# Nanobody replacements against a DUF2218 domain-containing protein

The target was a DUF2218 domain-containing protein from Pseudomonadota.

Target sequence: MLQSHTMIATPTASRYITRLCKHWGHRFHVDFDEQQGFIDFGDAQCRLAATATTLGITLISDNEASAELETVVEEHLLRFVPAGEHLAFAWQRTPAEAGGDAP

Starting nanobody: QVQLVESGGGSVQAGGSLRLSCAASGNVRIIYTMGWFRQGPGKEREGVASIVIRNGKTYYTDSVKGRFTISQDNAKNTIYLQMNSLKPEDTAMYFCAGSDVPIARSLKPRYYEYWGRGTQVTVSS

The site on the target combined aromatic and aliphatic residues (Trp24, Phe28, Phe41, Leu69, Val72) with His23, Arg27, His76 and an acidic group (Asp43, Asp62, Glu64, Glu68, Glu75). The binder, a 125-residue nanobody, met it with all three CDR loops. Numbering is sequential along each chain and follows no antibody scheme.

All structures and binding effects here came from prediction, not from laboratory measurement. Each candidate was built on the best design so far, its parent, and compared with it.

## P102W/Y111M

After P102W/Y111M, the binder was predicted to bind far more loosely. In the parent's CDR3, Pro102 lay against target Glu68 and Leu69, and Tyr111 against target Arg27 and Phe28. The candidate could not be placed reliably. Tryptophan may have been too bulky, although neither replacement was tested alone.

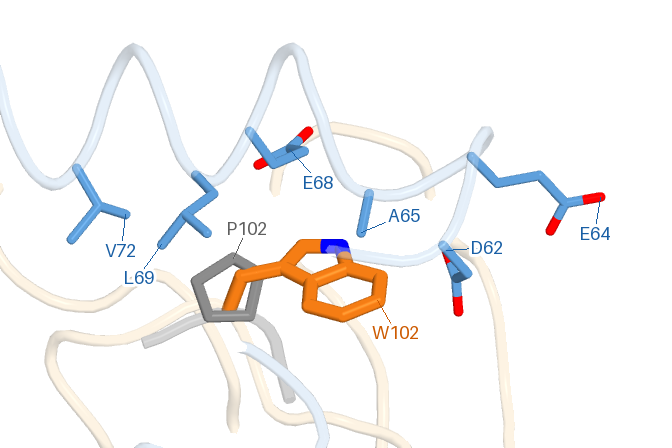
P102W near target Glu68 and Leu69, with the old side chain gray, the new one orange and target residues blue. Dashes in these pictures mark polar contacts in a single prediction; the discussion ignores those that don't recur across predictions.

## S99Y/R110D

S99Y/R110D was predicted to disfavor complex formation. Binder Ser99 had no steady partner, whereas Tyr99 reached target Phe28; position 110 only grazed target Arg27 before and after. Binder Ile103 lost its contact with Phe28, suggesting that the tyrosine displaced a useful neighbor.

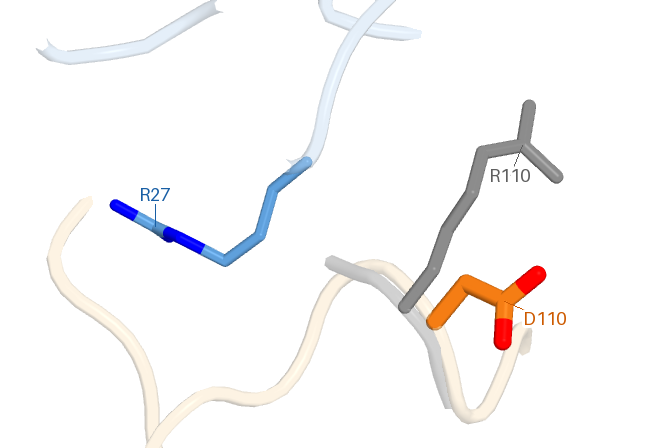
R110D beside target Arg27.

## Y111E/Y112Q

With Y111E/Y112Q applied, predicted binding was reduced. Binder Glu111 kept the tyrosine's contact with target Phe28 but not with Arg27, which position 112 still only brushed. A carboxylate was probably a poor partner for the nonpolar Phe28 ring.

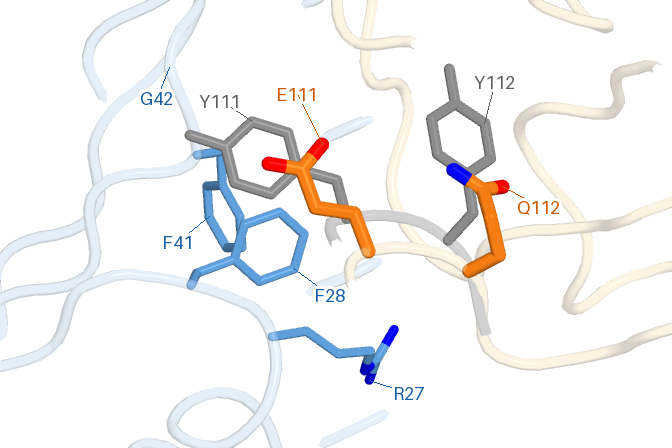
Y111E/Y112Q near target Arg27, Phe28 and Phe41.

## Y32H/Y111F

Y32H/Y111F, in CDR1 and CDR3, favored predicted binding and gave the new parent. Binder His32 still rested on target Glu68 and Val72, but hydrogen-bonded to Glu68 instead of Glu75. Binder Phe111 kept target Phe28 and let go of Arg27, while binder Lys57 lost its salt bridge to target Glu64. Either the redirected hydrogen bond or the less polar ring could have helped.

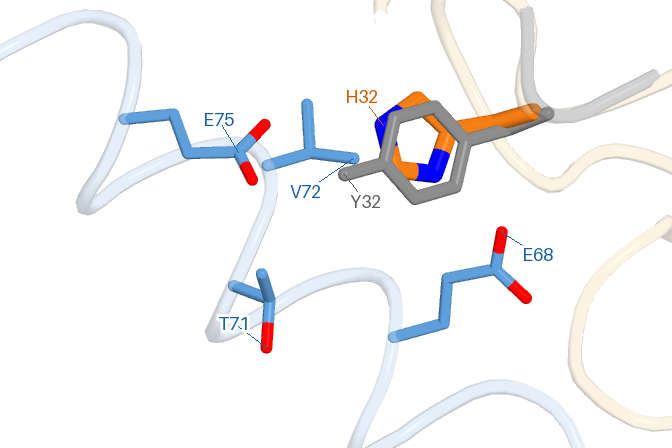
Y32H near target Glu68, Val72 and Glu75.

## I103T/A104K

After I103T/A104K, the binder was expected to bind more loosely. Its Ile103 had touched target Phe28 and Phe41, but the smaller, polar threonine reached only Phe41. Binder Lys104 added a backbone hydrogen bond to target Asp43 and a salt bridge to Asp62, and binder Lys57 regained target Glu64. These polar gains apparently did not repay the lost hydrophobic packing.

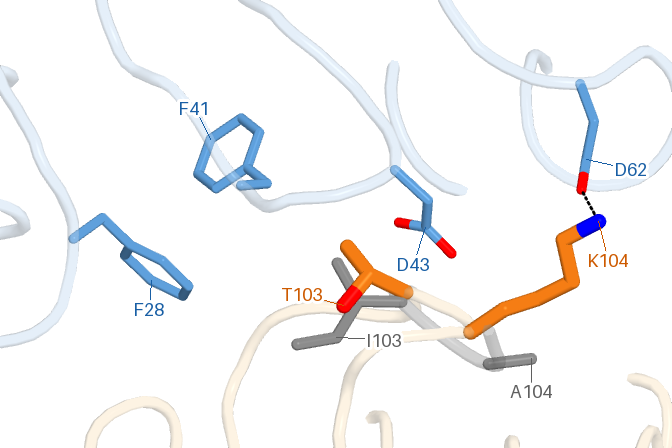
I103T/A104K among target Phe28, Phe41, Asp43 and Asp62.

## Y112F/E113T

Y112F/E113T was predicted to strongly disfavor complex formation, and no dependable arrangement emerged. Binder Tyr112 had scarcely met target Arg27, whereas binder Glu113 had lain against it in a salt bridge. Losing that charge pair seemed the likelier cause.

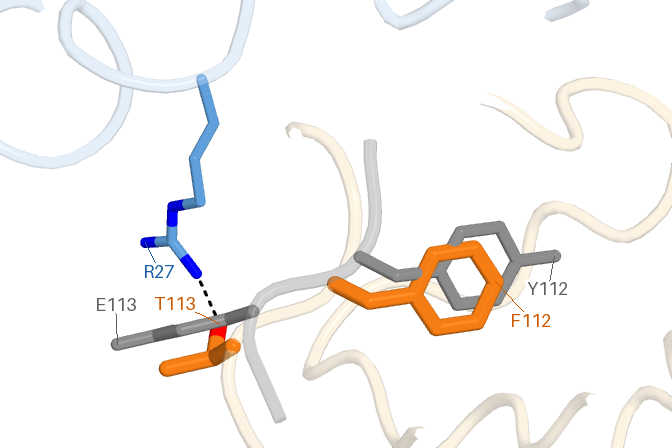
Y112F/E113T beside target Arg27.

## S99T/R110E

With S99T/R110E applied, predicted binding was enhanced, and both replacements were carried forward. Binder Thr99 hydrogen-bonded to target Arg27, which serine had only grazed. Binder Glu110 gave up the arginine's hydrogen bond to the Arg27 backbone. The new bond or reduced repulsion near Arg27 may have helped, though an acid at 110 had not rescued S99Y/R110D.

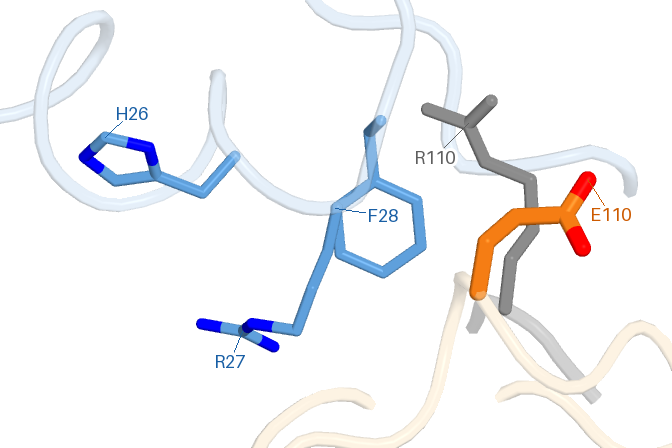
R110E near target His26, Arg27 and Phe28.

## I103T/R105E

I103T/R105E in CDR3 strongly disfavored predicted binding. Binder Thr103 retained little of isoleucine's contact with target Phe28, Phe41 and Asp43. Binder Glu105 lost the arginine's backbone hydrogen bond to target Asp43 and salt bridge to Asp62, plausibly through repulsion between acids. The binder shifted, and its Asn55, Pro102 and Phe111 also lost contacts.

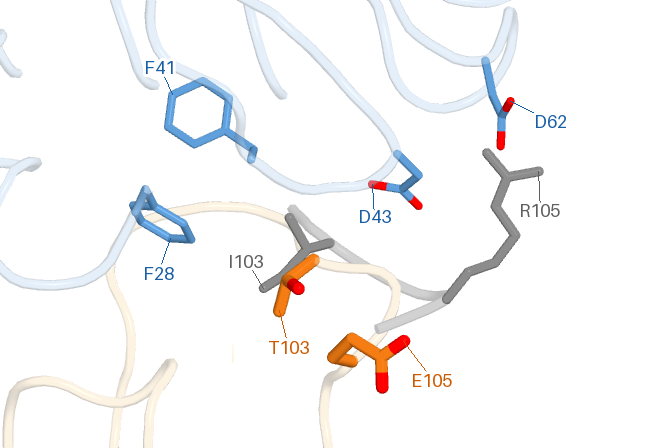
I103T/R105E among target Phe28, Phe41, Asp43 and Asp62.

## D100P/A104Y

After D100P/A104Y, the binder was predicted to bind far more loosely. Its Asp100 had hydrogen-bonded to target His23, Trp24 and His76 and paired with Arg27, while the backbone of binder Ala104 had bonded to target Asp43. Proline cannot supply aspartate's polar network, which may explain why no convincing complex appeared.

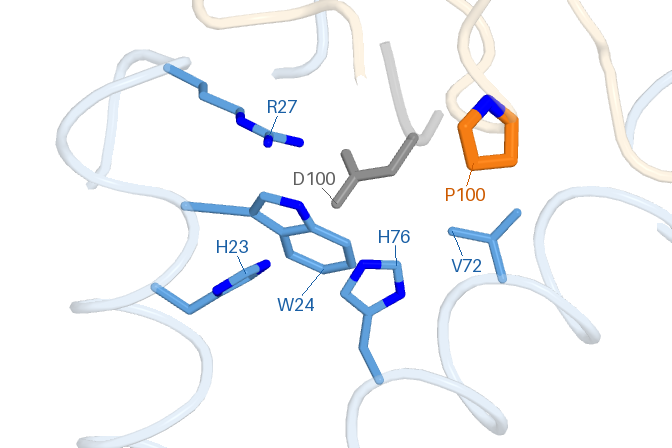
D100P among target His23, Trp24, Arg27 and His76.

## I103T/A104K on the Thr99/Glu110 parent

On this parent, I103T/A104K was computed to strongly disfavor complex formation. Binder Ile103 had contacted target Phe28, Phe41 and Asp43, and the backbone of binder Ala104 had bonded to Asp43. This time the binder's placement was uncertain, and the contacts did not explain the larger penalty.

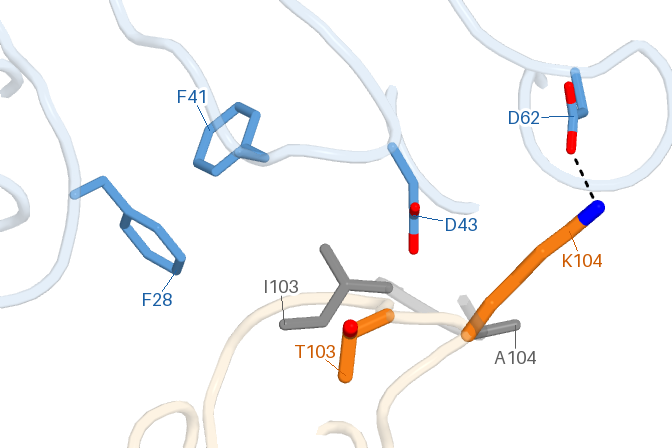
I103T/A104K near target Phe28, Phe41, Asp43 and Asp62.

## N55H/P102G

With N55H/P102G applied, predicted binding was greatly reduced. In CDR2, His55 hydrogen-bonded to target Glu68 instead of the Glu64 backbone. Binder Gly102 lost proline's packing against target Glu68 and Leu69. The binder's Arg54, Ile103 and Arg105 also lost contacts, although its Lys108 paired with target Asp43. Flexible glycine may have loosened a loop that proline had held in shape.

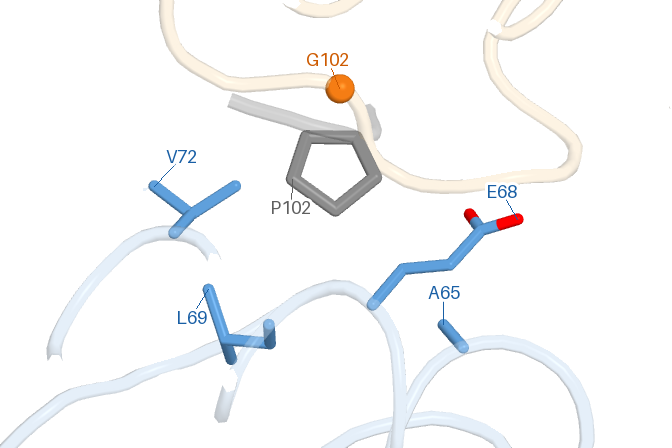
P102G near target Glu68, Leu69 and Val72.

## I103F/Y112I

I103F/Y112I in CDR3 strongly disfavored predicted binding and left no trustworthy complex. Binder Ile103 had fitted against target Phe28, Phe41 and Asp43, while binder Tyr112 had only skimmed target Arg27. Phenylalanine may have had the wrong shape despite being hydrophobic, or Tyr112 may have supported the loop.

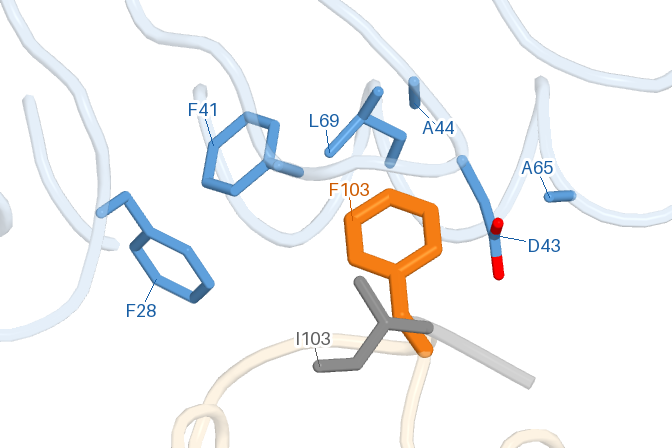
I103F near target Phe28, Phe41 and Asp43.

## N55R/F111N

After N55R/F111N, the binder was predicted to bind tighter and became the parent. Its Arg55 exchanged a hydrogen bond to the target's Glu64 backbone for packing along Glu64 and Ala65 and a salt bridge to Glu68. Binder Asn111 kept target Phe28, left Phe41 and Gly42, and hydrogen-bonded to the Arg27 backbone. Together these gains apparently outweighed the losses, which included binder Thr99's bond to target Arg27 and binder Arg105's packing against target Asp43.

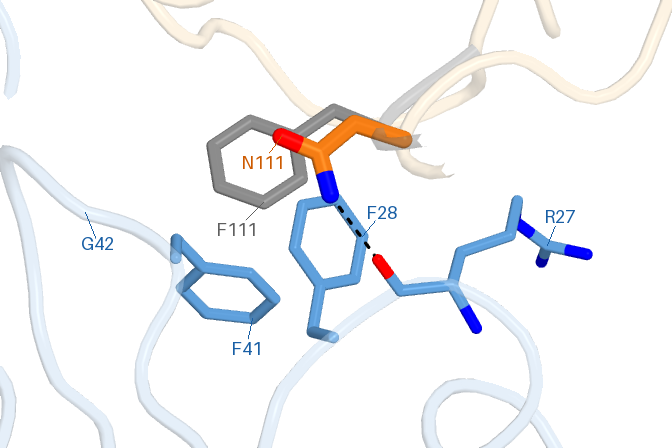
F111N near target Arg27, Phe28, Phe41 and Gly42.

## A104P/E113V

A104P/E113V was predicted to strongly disfavor complex formation, with the binder's position unresolved. Proline lacks an amide hydrogen and might have disrupted binder Ala104's backbone bond to target Asp43. Valine could not reproduce binder Glu113's salt bridge to target Arg27.

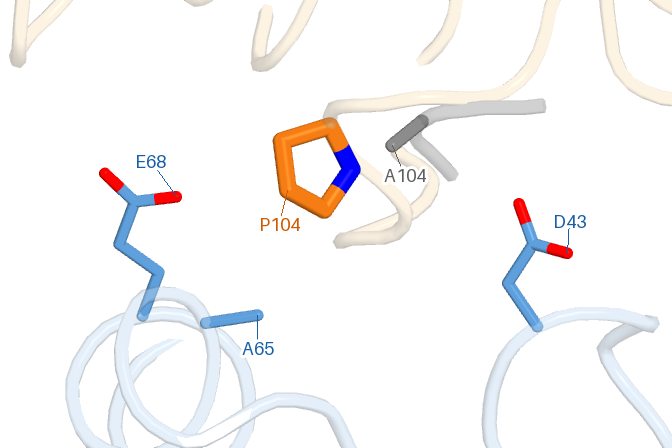
A104P near target Asp43, Ala65 and Glu68.

## R55H/D100H

With R55H/D100H applied, modelled binding was greatly reduced. Binder His55 hydrogen-bonded to target Glu68 and the Glu64 backbone but lost the salt bridge. Binder His100 only brushed target His23, Trp24, Val72 and His76, without aspartate's hydrogen bonds or pairing with Arg27. Extra packing by binder Pro102 and Arg105 evidently could not compensate.

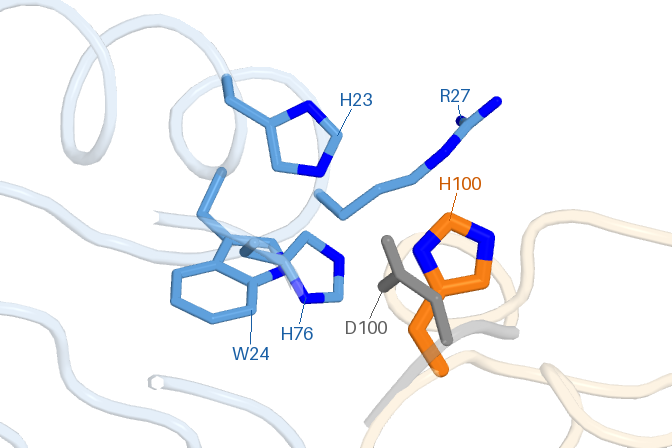
D100H among target His23, Trp24, Arg27 and His76.

## E110R/N111A

E110R/N111A in CDR3 disfavored predicted binding. Binder Arg110 bonded to the target's His26 backbone and leaned on Arg27, to which binder Thr99 regained its hydrogen bond. Binder Ala111 kept target Phe28 but lost the bond to the Arg27 backbone. That loss, or positive charge beside Arg27, may have outweighed the added contacts.

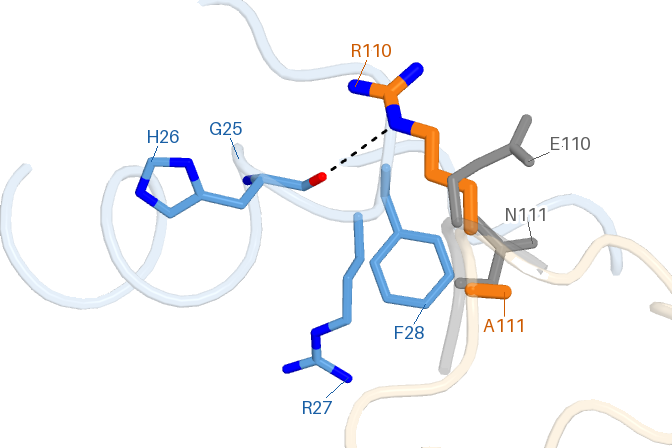
E110R/N111A near target His26, Arg27 and Phe28.

## R55L/V101F

After R55L/V101F, the binder was expected to bind far more loosely and could not be positioned with confidence. Leucine removed the charge that binder Arg55 had offered target Glu68. Binder Val101 had nestled among target Trp24, Phe28 and Phe41, where phenylalanine perhaps lacked room.

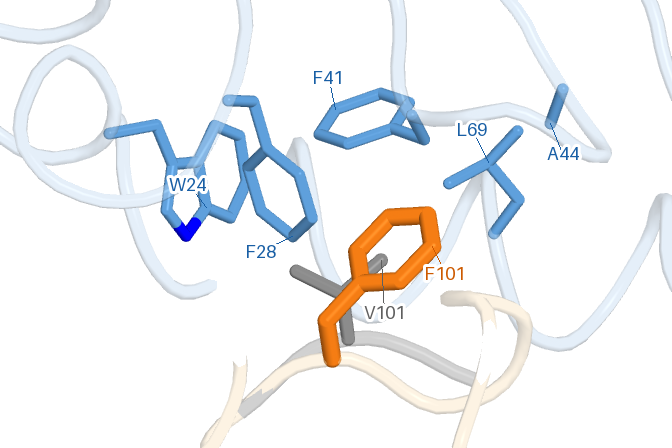
V101F among target Trp24, Phe28 and Phe41.

## I103T/Y112W

I103T/Y112W was predicted to disfavor complex formation. Binder Thr103 lost isoleucine's close fit to target Phe28 and Phe41, and binder Trp112 stayed as marginal to target Arg27 as tyrosine had been. Target Asp43 lost its bond to binder Ala104 but gained packing from binder Arg105. Reduced hydrophobic contact again offered a plausible explanation.

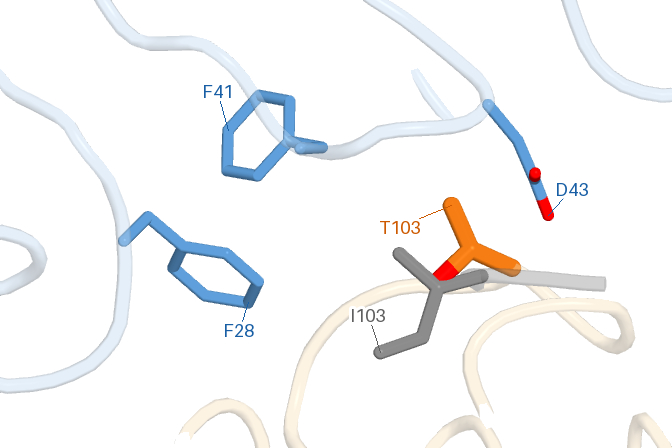
I103T near target Phe28, Phe41 and Asp43.

## R54K/D100L

With R54K/D100L applied, predicted binding was greatly reduced, and no reliable complex resulted. Lysine preserved the charge of binder Arg54, which had rested against target Glu68. Leucine, unable to make binder Asp100's polar bonds to target His23, Trp24, Arg27 and His76, was the more probable cause.

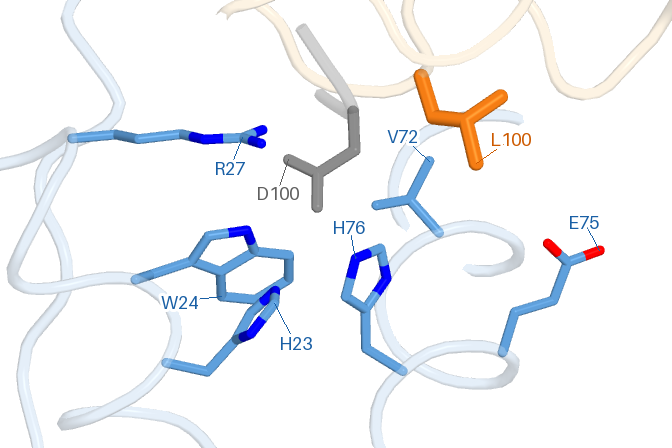
D100L among target His23, Trp24, Arg27 and His76.

## The best design and what the target wanted

The best design carried Y32H/N55R/S99T/R110E/Y111N. It was predicted to bind far better than the start, with a confidently modelled interface.

Final sequence: QVQLVESGGGSVQAGGSLRLSCAASGNVRIIHTMGWFRQGPGKEREGVASIVIRRGKTYYTDSVKGRFTISQDNAKNTIYLQMNSLKPEDTAMYFCAGTDVPIARSLKPENYEYWGRGTQVTVSS

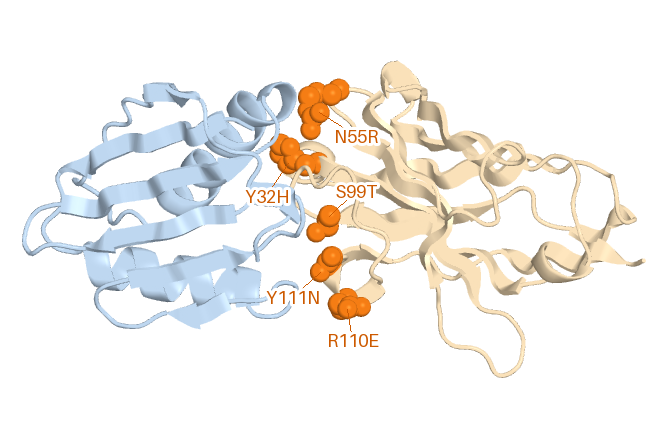
The final complex, with the target pale blue, the binder pale orange and side chains that differ from the start as orange spheres.

The predictions favored keeping the binder's CDR3 core: Asp100 for target His23, Trp24, Arg27 and His76, compact hydrophobic Val101 and Ile103 for the aromatic patch, and Pro102 against the helix. They also favored the backbone bonds from binder Ala104 and Arg105 to target Asp43, and complementary charges, with binder Arg55, Arg105 and Glu113 facing target Glu68, Asp62 and Arg27, respectively. Binder His32 and Asn111 each combined packing with a hydrogen bond.

Because replacements came in pairs, these individual preferences remained inferences. The predictions argued against removing the binder's acids at 100 or 113, adding bulky rings at 101 to 103, or placing glycine at 102, threonine at 103 or an acid at 105.